# Engineering an antibody Fv against a DUF503 domain-containing protein

The target was a DUF503 domain-containing protein from a Gammaproteobacteria bacterium. Its site was mostly helical and rich in arginine, with a small hydrophobic patch and several acidic residues.

Target sequence: MNTEELDQRREGARLIMDRCRRLARKFDVALKSVEWKENLEDEHSVFTLVVNIESDSAEIQLAESELRAYCAGKTTQGTDAKLESALNKRY

Starting Fv: VH: EVQLLESGGGLVQPGGSLRLSCAASGLTFSRYFMTWVRQAPGKGLEWVSGIEPLGGRIYYADSVKGRFTISRDNSKNTLYLQMNSLRAEDTAVYYCAKENSQTGSFDYWGQGTLVTVSS VL: DIQMTQSPSSLSASVGDRVTITCRSSQGIRKYLAWYQQKPEKAPQSLIYAASNLQSGVPSRFSGSGSGTDFTLTISNLQPEDFATYYCQQTKDDTSTFGGGTKVEIK

The predicted pose of the binder on its target:
């Protein structure tokens, strides 16, 4: 993976975390933290976002290409839907 | 080292147009939700508009909907506000501000640019 | 839109006093509230985020409290440099809103 593609992955990953925080505020969800399980510099085809809510946690699996696409503003609706599902927890 | 610098203010007649710019430096501009806030002379702060990091979602105060357009060019680290159909009540200092991505508060502000709408 | 009602609109106090400024939201905003200080002819500066957390470099005589709909900014041991206007802001919604401001005048 070249430097430009790795930068796009990092930026997409950061934008996804920030979107999660914003959605949690909007939906009145008590978000404790959001973090990536894997090191973003490691070679993975799938990355896991851990969404910790005060009473529970959820994990979202996102393709590496999805992170880079998010950085470019492409197909973000699918990623946002995964974030919303994780924040709208059900027992 | 984060700096926001507004420009494009001036005197304009009612019904006229102006385009404001906010040049950003010392940050990765494309990461942040950006905002315009205005302050009429002797009055309080009024939130005007905001735009998400990628430009997909855009928000306006009811007082400016349909007349103002926020936009950004992430390749130039610049935020814009196109103001059309200007009214006397739009007279204000216009600030750009950066939202802190973790808290939602505006942690950096420009020094503002004055827009005067007067016949 | 979430409306923010700030009181008082102005106050006068002496150096060394404790002053209290209140902010009320029209609906619950949990702790998503910020406080700003604005000195004459200057841009606002962040004081407090998430209702009670001091921004870096802000003196400890400033404190914030509250949750839900009722919030308070307190300045203990008021200093001459605290002459300014203070604004609250809800940071919950994408369409943010400010309180009307409180002008603090030092006697």
């Amino acid at each position: 993976m070249n430097t430009e593609e790795l930068d796009q992955r990092r930026e997409g990953a950061r934008l996804i975390m920030d979107r999660c925080r914003r959605l949690a505020r909007k939906f009145d969800v008590a978000l404790k933290s959001v973090e990536w399980k894997e090191n973003l510099e490691d070679e993975h085809s799938v990355f896991t976002l851990v969404v910790n809510i005060e009473s529970d946690s959820a994990e979202i699996q996102l393709a590496e290409s999805e992170l880079r696409a998010y950085c470019a503003g492409k197909t973000t609706q699918g990623t946002d839907a995964k974030l919303e599902s994780a924040l709208n927890k059900r027992y | 080292e984060v700096q926001l610098l507004e420009s494009g203010g001036g005197l304009v007649q009612p019904g006229g147009s102006l385009r404001l710019s906010c040049a950003a430096s010392g940050l990765t501009f494309s990461r942040y939700f950006m905002t315009w806030v205005r302050q009429a002379p002797g009055k309080g702060l009024e939130w005007v508009s905001g735009i998400e990091p990628l430009g997909g979602r855009i928000y306006y105060a009811d007082s400016v909907k349909g007349r103002f357009t926020i936009s950004r060019d992430n390749s130039k680290n610049t935020l814009y506000l196109q103001m059309n159909s200007l009214r006397a009540e739009d007279t204000a200092v216009y600030y750009c501000a950066k939202e802190n991505s973790q808290t939602g508060s505006f942690d950096y502000w420009g020094q503002g640019t004055l827009v005067t709408v007067s016949s | 839109d979430i409306q923010m009602t700030q009181s008082p609109s102005s106050l006068s106090a002496s150096v060394g006093d404790r002053v209290t400024i209140t902010c009320r939201s029209s609906q619950g905003i949990r702790k998503y509230l910020a406080w700003y200080q604005q000195k004459p002819e200057k841009a606002p500066q962040s004081l407090i985020y998430a209702a009670s957390n001091l921004q870096s470099g802000v003196p400890s005589r400033f404190s914030g409290s509250g949750s839900g709909t009722d919030f308070t900014l307190t300045i203990s041991n008021l200093q001459p440099e605290d002459f300014a206007t203070y604004y609250c802001q809800q940071t919950k919604d994408d369409t943010s809103t400010f309180g009307g401001g409180t002008k603090v005048e030092i006697k």

Binder residues are marked HC (heavy chain) or LC (light chain), and numbering is sequential along each chain. All structures were computed, and every binding outcome was inferred from them rather than measured. The starting Fv served as the first lead.

Design 1. The changes were HC T28->H + LC D94->L. HC T28 had no stable target contact, while LC D94 formed salt bridges with target R22 and K26. Binding after these changes was predicted to be far weaker, and both were dropped. No reliable complex could be modelled. Losing the salt bridges was a likely cause, although neither change was tested alone.

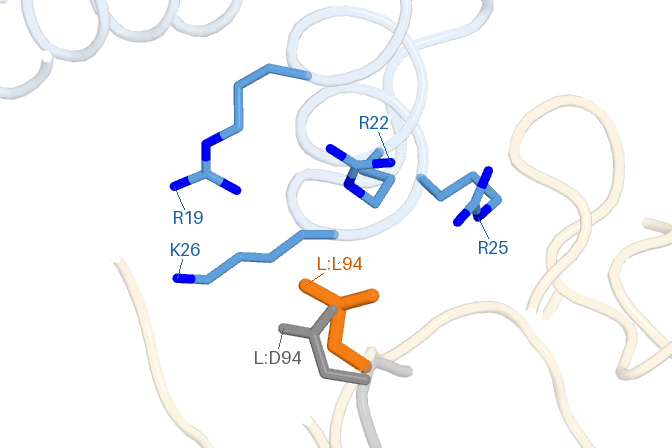
LC D94->L, with the old side chain in gray, the new one in orange, and target R19, R22, R25 and K26 in blue. Dashes in these pictures mark polar contacts in a single prediction; the description keeps to bonds found in a majority of the models.

Design 2. LC T91->V replaced a threonine whose backbone hydrogen-bonded to target R25. Compared with the current lead, the variant was judged equivalent in predicted binding and was not kept. Valine made the same bond, presumably because it required only the main chain.

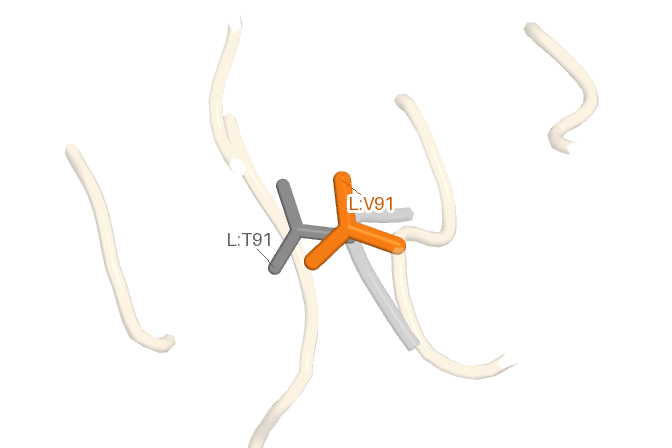
LC T91->V, with no target residue near enough to be drawn.

Design 3. HC G56->N added a side chain at a CDR-H2 position that had no consistent target contact. The predicted consequence for complex formation was a gain, and this design became the current lead. The asparagine hydrogen-bonded to target T76, suggesting that its amide reached a polar partner unavailable to glycine.

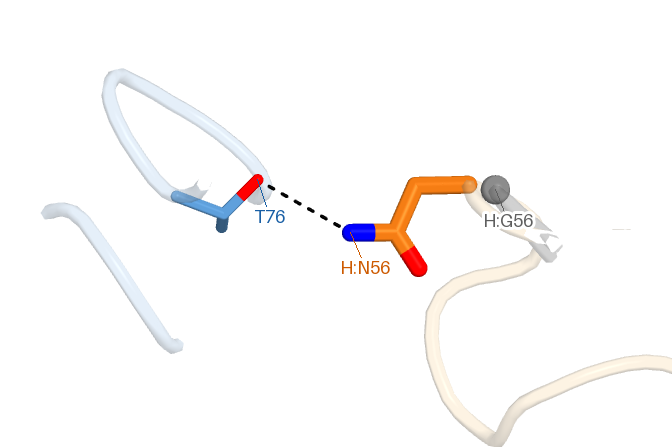
HC G56->N beside target T76.

Design 4. LC T95->V altered a CDR-L3 residue with no lasting target contact. Applied to the current lead, it was computed to be binding-neutral and was left out. Valine also found no partner, so exchanging a hydroxyl for a methyl group probably mattered little.

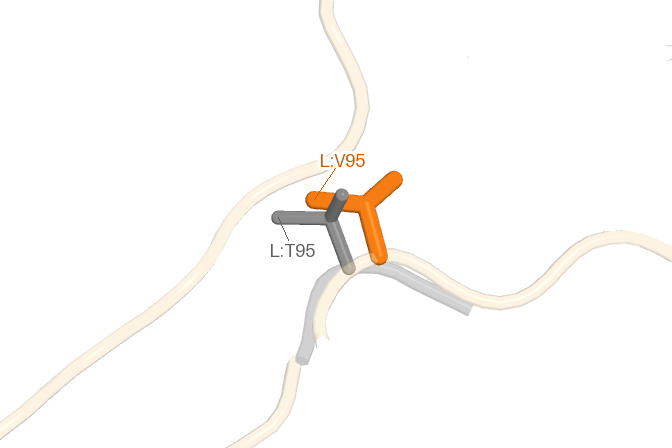
LC T95->V, with no target residue within drawing distance.

Design 5. HC Y59->F removed the hydroxyl from a tyrosine that grazed target R19. Given this change, the binder was expected to bind no differently, and the current lead stood. Phenylalanine made no persistent contact, implying that the original touch contributed little.

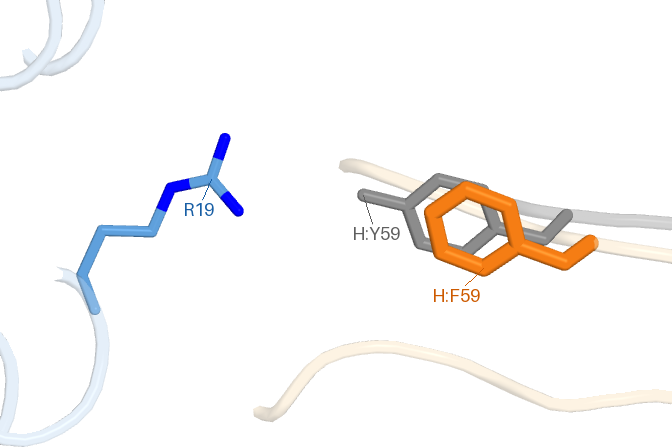
HC Y59->F shown with target R19.

Design 6. The changes were HC F33->V + LC T91->V. The phenylalanine, in CDR-H1, had rested against target R22, and the threonine backbone had bonded to target R25. Predicted binding after the pair was stronger, and both entered the current lead. HC V33 only brushed target R22, LC V91 kept the backbone bond, and LC R30 lost its contact with target A30. The LC change had been neutral in design 2, which pointed toward HC V33, although a joint effect remained possible. The contacts did not explain the gain.

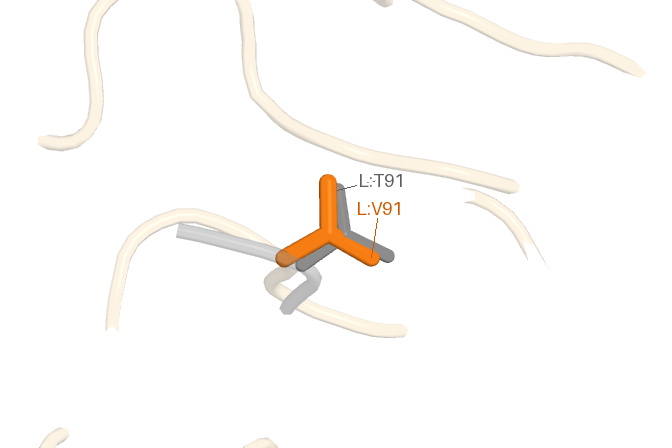
LC T91->V, with no target residue close enough to appear.

Design 7. LC Y32->A + LC K92->W changed two residues at the interface. The tyrosine had lain against target R25 and hydrogen-bonded to the backbone of target V29. The lysine had bonded to the backbone of target K26 and touched target D28. Against the current lead, predicted binding was judged far worse, and the pair was discarded. No dependable binding arrangement emerged. Lost hydrogen bonds, reduced packing or the bulk of tryptophan could each have contributed.

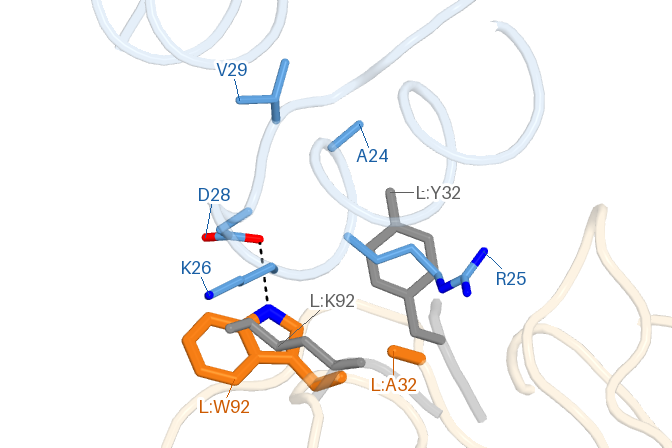
LC Y32->A + LC K92->W with target A24, R25, K26, D28 and V29.

Design 8. HC N100->D placed a negative charge at a CDR-H3 position without a regular target contact. The modelled complex formed no more or less favorably, and the change was not retained. Aspartate also stayed unengaged, suggesting that even against a basic site an acid needs a partner within reach.

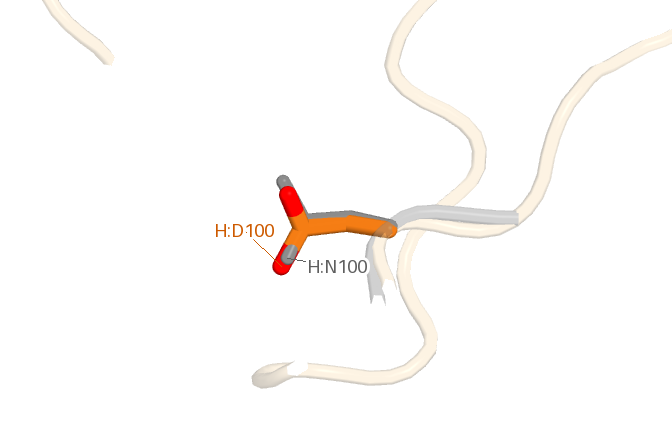
HC N100->D, with no target residue near enough to show.

Design 9. HC E52->D + HC N56->Y altered CDR-H2, where the glutamate had formed salt bridges with target R19 and R22 and the asparagine had bonded to target T76. Applied to the current lead, the pair was predicted to disfavor binding and was rejected. Neither new residue held a stable contact. Aspartate, one methylene shorter, probably fell short of the arginines, while tyrosine seemed a poor geometric substitute for the small amide. Their separate costs were unresolved.

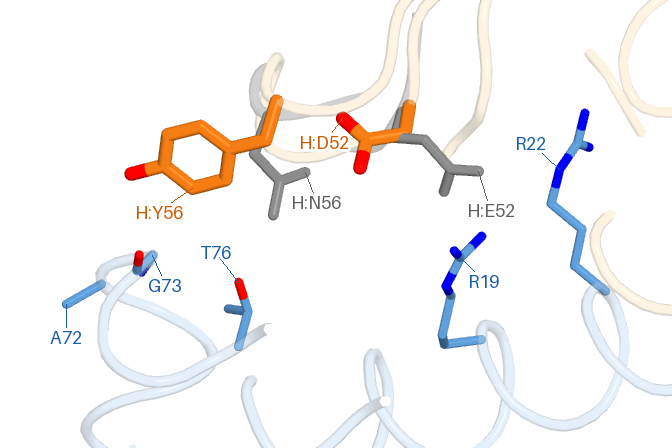
HC E52->D + HC N56->Y with target R19, R22, A72, G73 and T76.

Design 10. LC K92->W + LC D94->Q replaced the lysine that contacted target K26 and D28 and the aspartate that paired with target R22 and K26. With these changes the binder was expected to bind far worse, so the current lead remained. The Fv could not be placed on the target with confidence. Neutral glutamine cannot form salt bridges, and tryptophan may have crowded CDR-L3. Both explanations fitted designs 1 and 7, but neither was isolated.

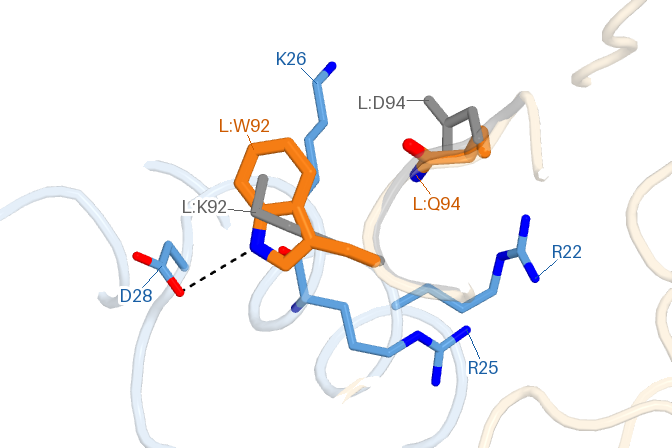
LC K92->W + LC D94->Q with target R22, R25, K26 and D28.

Design 11. HC E52->Y + LC Y32->L removed the glutamate bridging target R19 and R22 and the tyrosine contacting target R25 and V29. Binding afterward was computed to be far weaker, and neither change was kept. There was no trustworthy complex to inspect. As in design 9, losing the glutamate's salt bridges was a plausible cause, though the leucine may also have contributed.

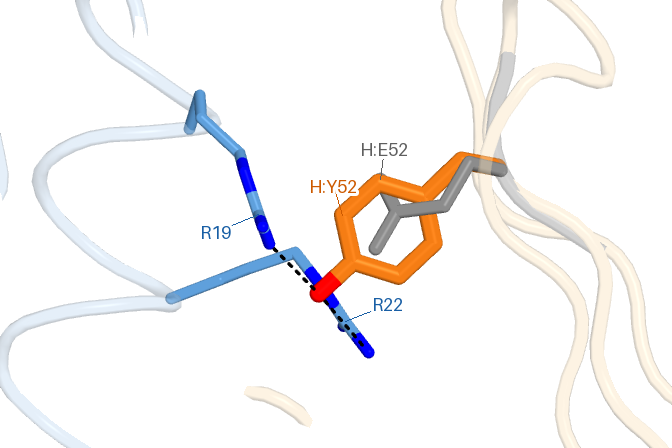
HC E52->Y with target R19 and R22.

Design 12. HC T103->S trimmed a CDR-H3 residue that lightly touched target R25. The variant matched the current lead in predicted binding and was set aside. Serine kept the same faint contact, so the threonine methyl group appeared dispensable.

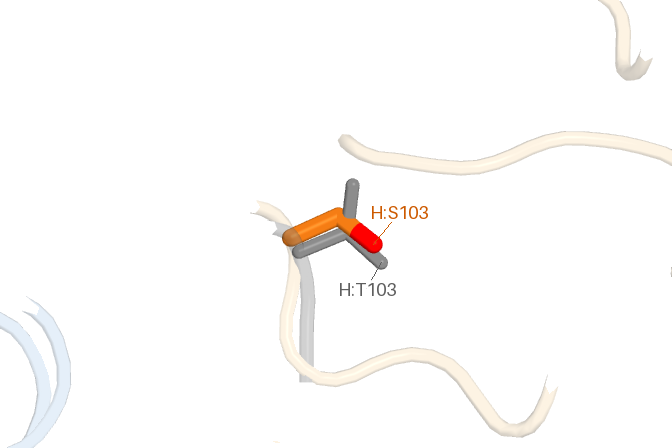
HC T103->S, with no target residue close enough to draw.

Design 13. HC T103->D put an acid in place of the same threonine at the edge of target R25. The predicted effect on complex formation was negligible, and threonine stayed. Aspartate only skimmed the arginine and formed no salt bridge, probably because the position was too peripheral.

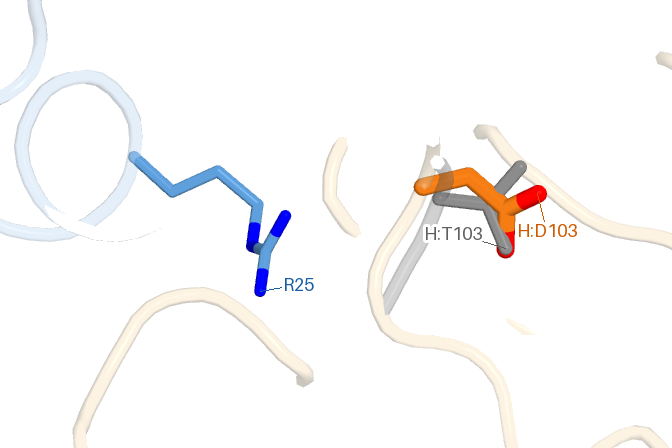
HC T103->D with target R25.

Design 14. LC Y32->N substituted a small amide for the CDR-L1 ring that lay against target R25 and bonded to the backbone of target V29. The change was predicted to favor binding and joined the current lead. Asparagine still packed against target R25 but lost the backbone bond. LC R30 gave up its salt bridge and hydrogen bond to target D28 while regaining contact with target A30, and LC K92 gained packing against target K26. The smaller residue may have let the loops settle differently, but the contacts did not show why this outweighed the lost bonds.

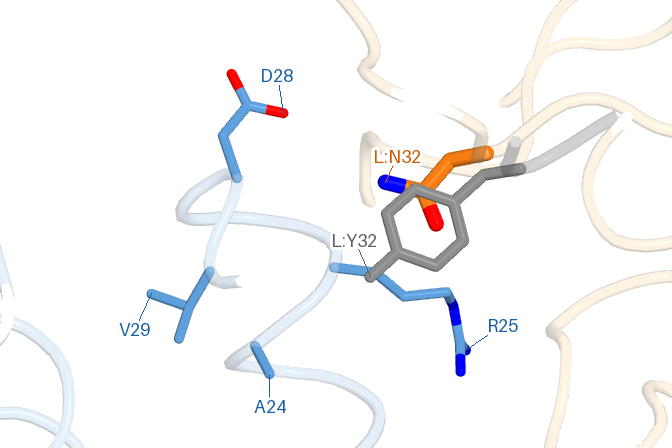
LC Y32->N with target A24, R25, D28 and V29.

Design 15. HC S101->D + LC I29->P replaced a serine nestled against target D18 and an isoleucine that just reached target D28. Given both, the binder was expected to bind worse, and they were dropped. The new aspartate sat close to target D18, making charge repulsion a likely cost. Proline kept the slight contact, while LC K92 gained a salt bridge with target D28 and lost a backbone-to-backbone bond with target K26. Altered loop geometry could therefore also have mattered.

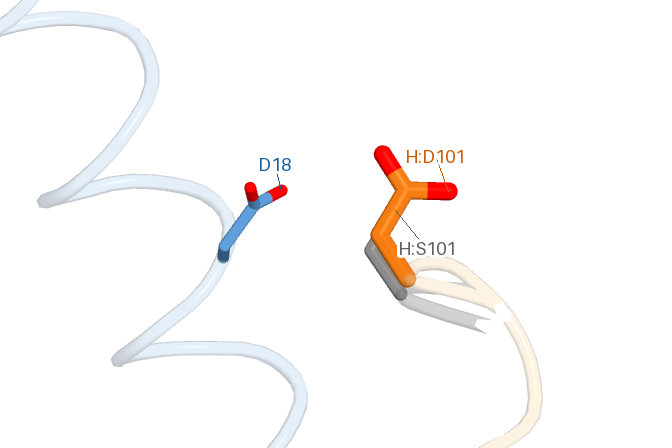
HC S101->D beside target D18.

The best overall was design 14, carrying HC F33->V + HC G56->N + LC Y32->N + LC T91->V. Its predicted binding was far better than that of the starting Fv, and its interface was modelled with confidence.

Final Fv: VH: EVQLLESGGGLVQPGGSLRLSCAASGLTFSRYVMTWVRQAPGKGLEWVSGIEPLGNRIYYADSVKGRFTISRDNSKNTLYLQMNSLRAEDTAVYYCAKENSQTGSFDYWGQGTLVTVSS VL: DIQMTQSPSSLSASVGDRVTITCRSSQGIRKNLAWYQQKPEKAPQSLIYAASNLQSGVPSRFSGSGSGTDFTLTISNLQPEDFATYYCQQVKDDTSTFGGGTKVEIK

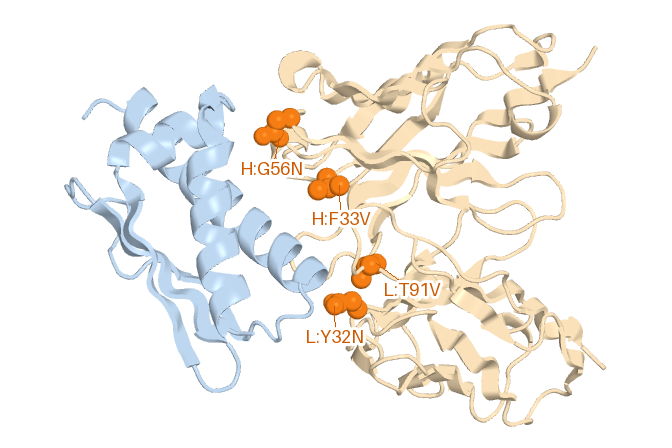
The final complex, with the target in pale blue, the binder in pale orange and the side chains that differ from the start as orange spheres.

The predictions favored acids that could reach the target's basic helix: HC E52 to target R19 and R22, HC E99 to target R22 and R25, and LC D94 to target R22 and K26. Nonpolar HC P53 and HC L54 covered the patch around target L15, HC R57 paired with target D80, and HC Q102 hydrogen-bonded to target R21, although these four and HC E99 were never varied.

They also favored small amides at HC 56, bonding to target T76, and at LC 32, against target R25, and probably a compact side chain at HC 33. LC 91 bonded through its backbone and accepted threonine or valine. Changes at marginal contacts brought no predicted benefit. The changes to avoid, all inferred from paired substitutions, were shortening or removing the bridging acids, tryptophan in place of LC K92, an acid beside target D18, and possibly tyrosine at HC 56, alanine or leucine at LC 32, and proline at LC 29.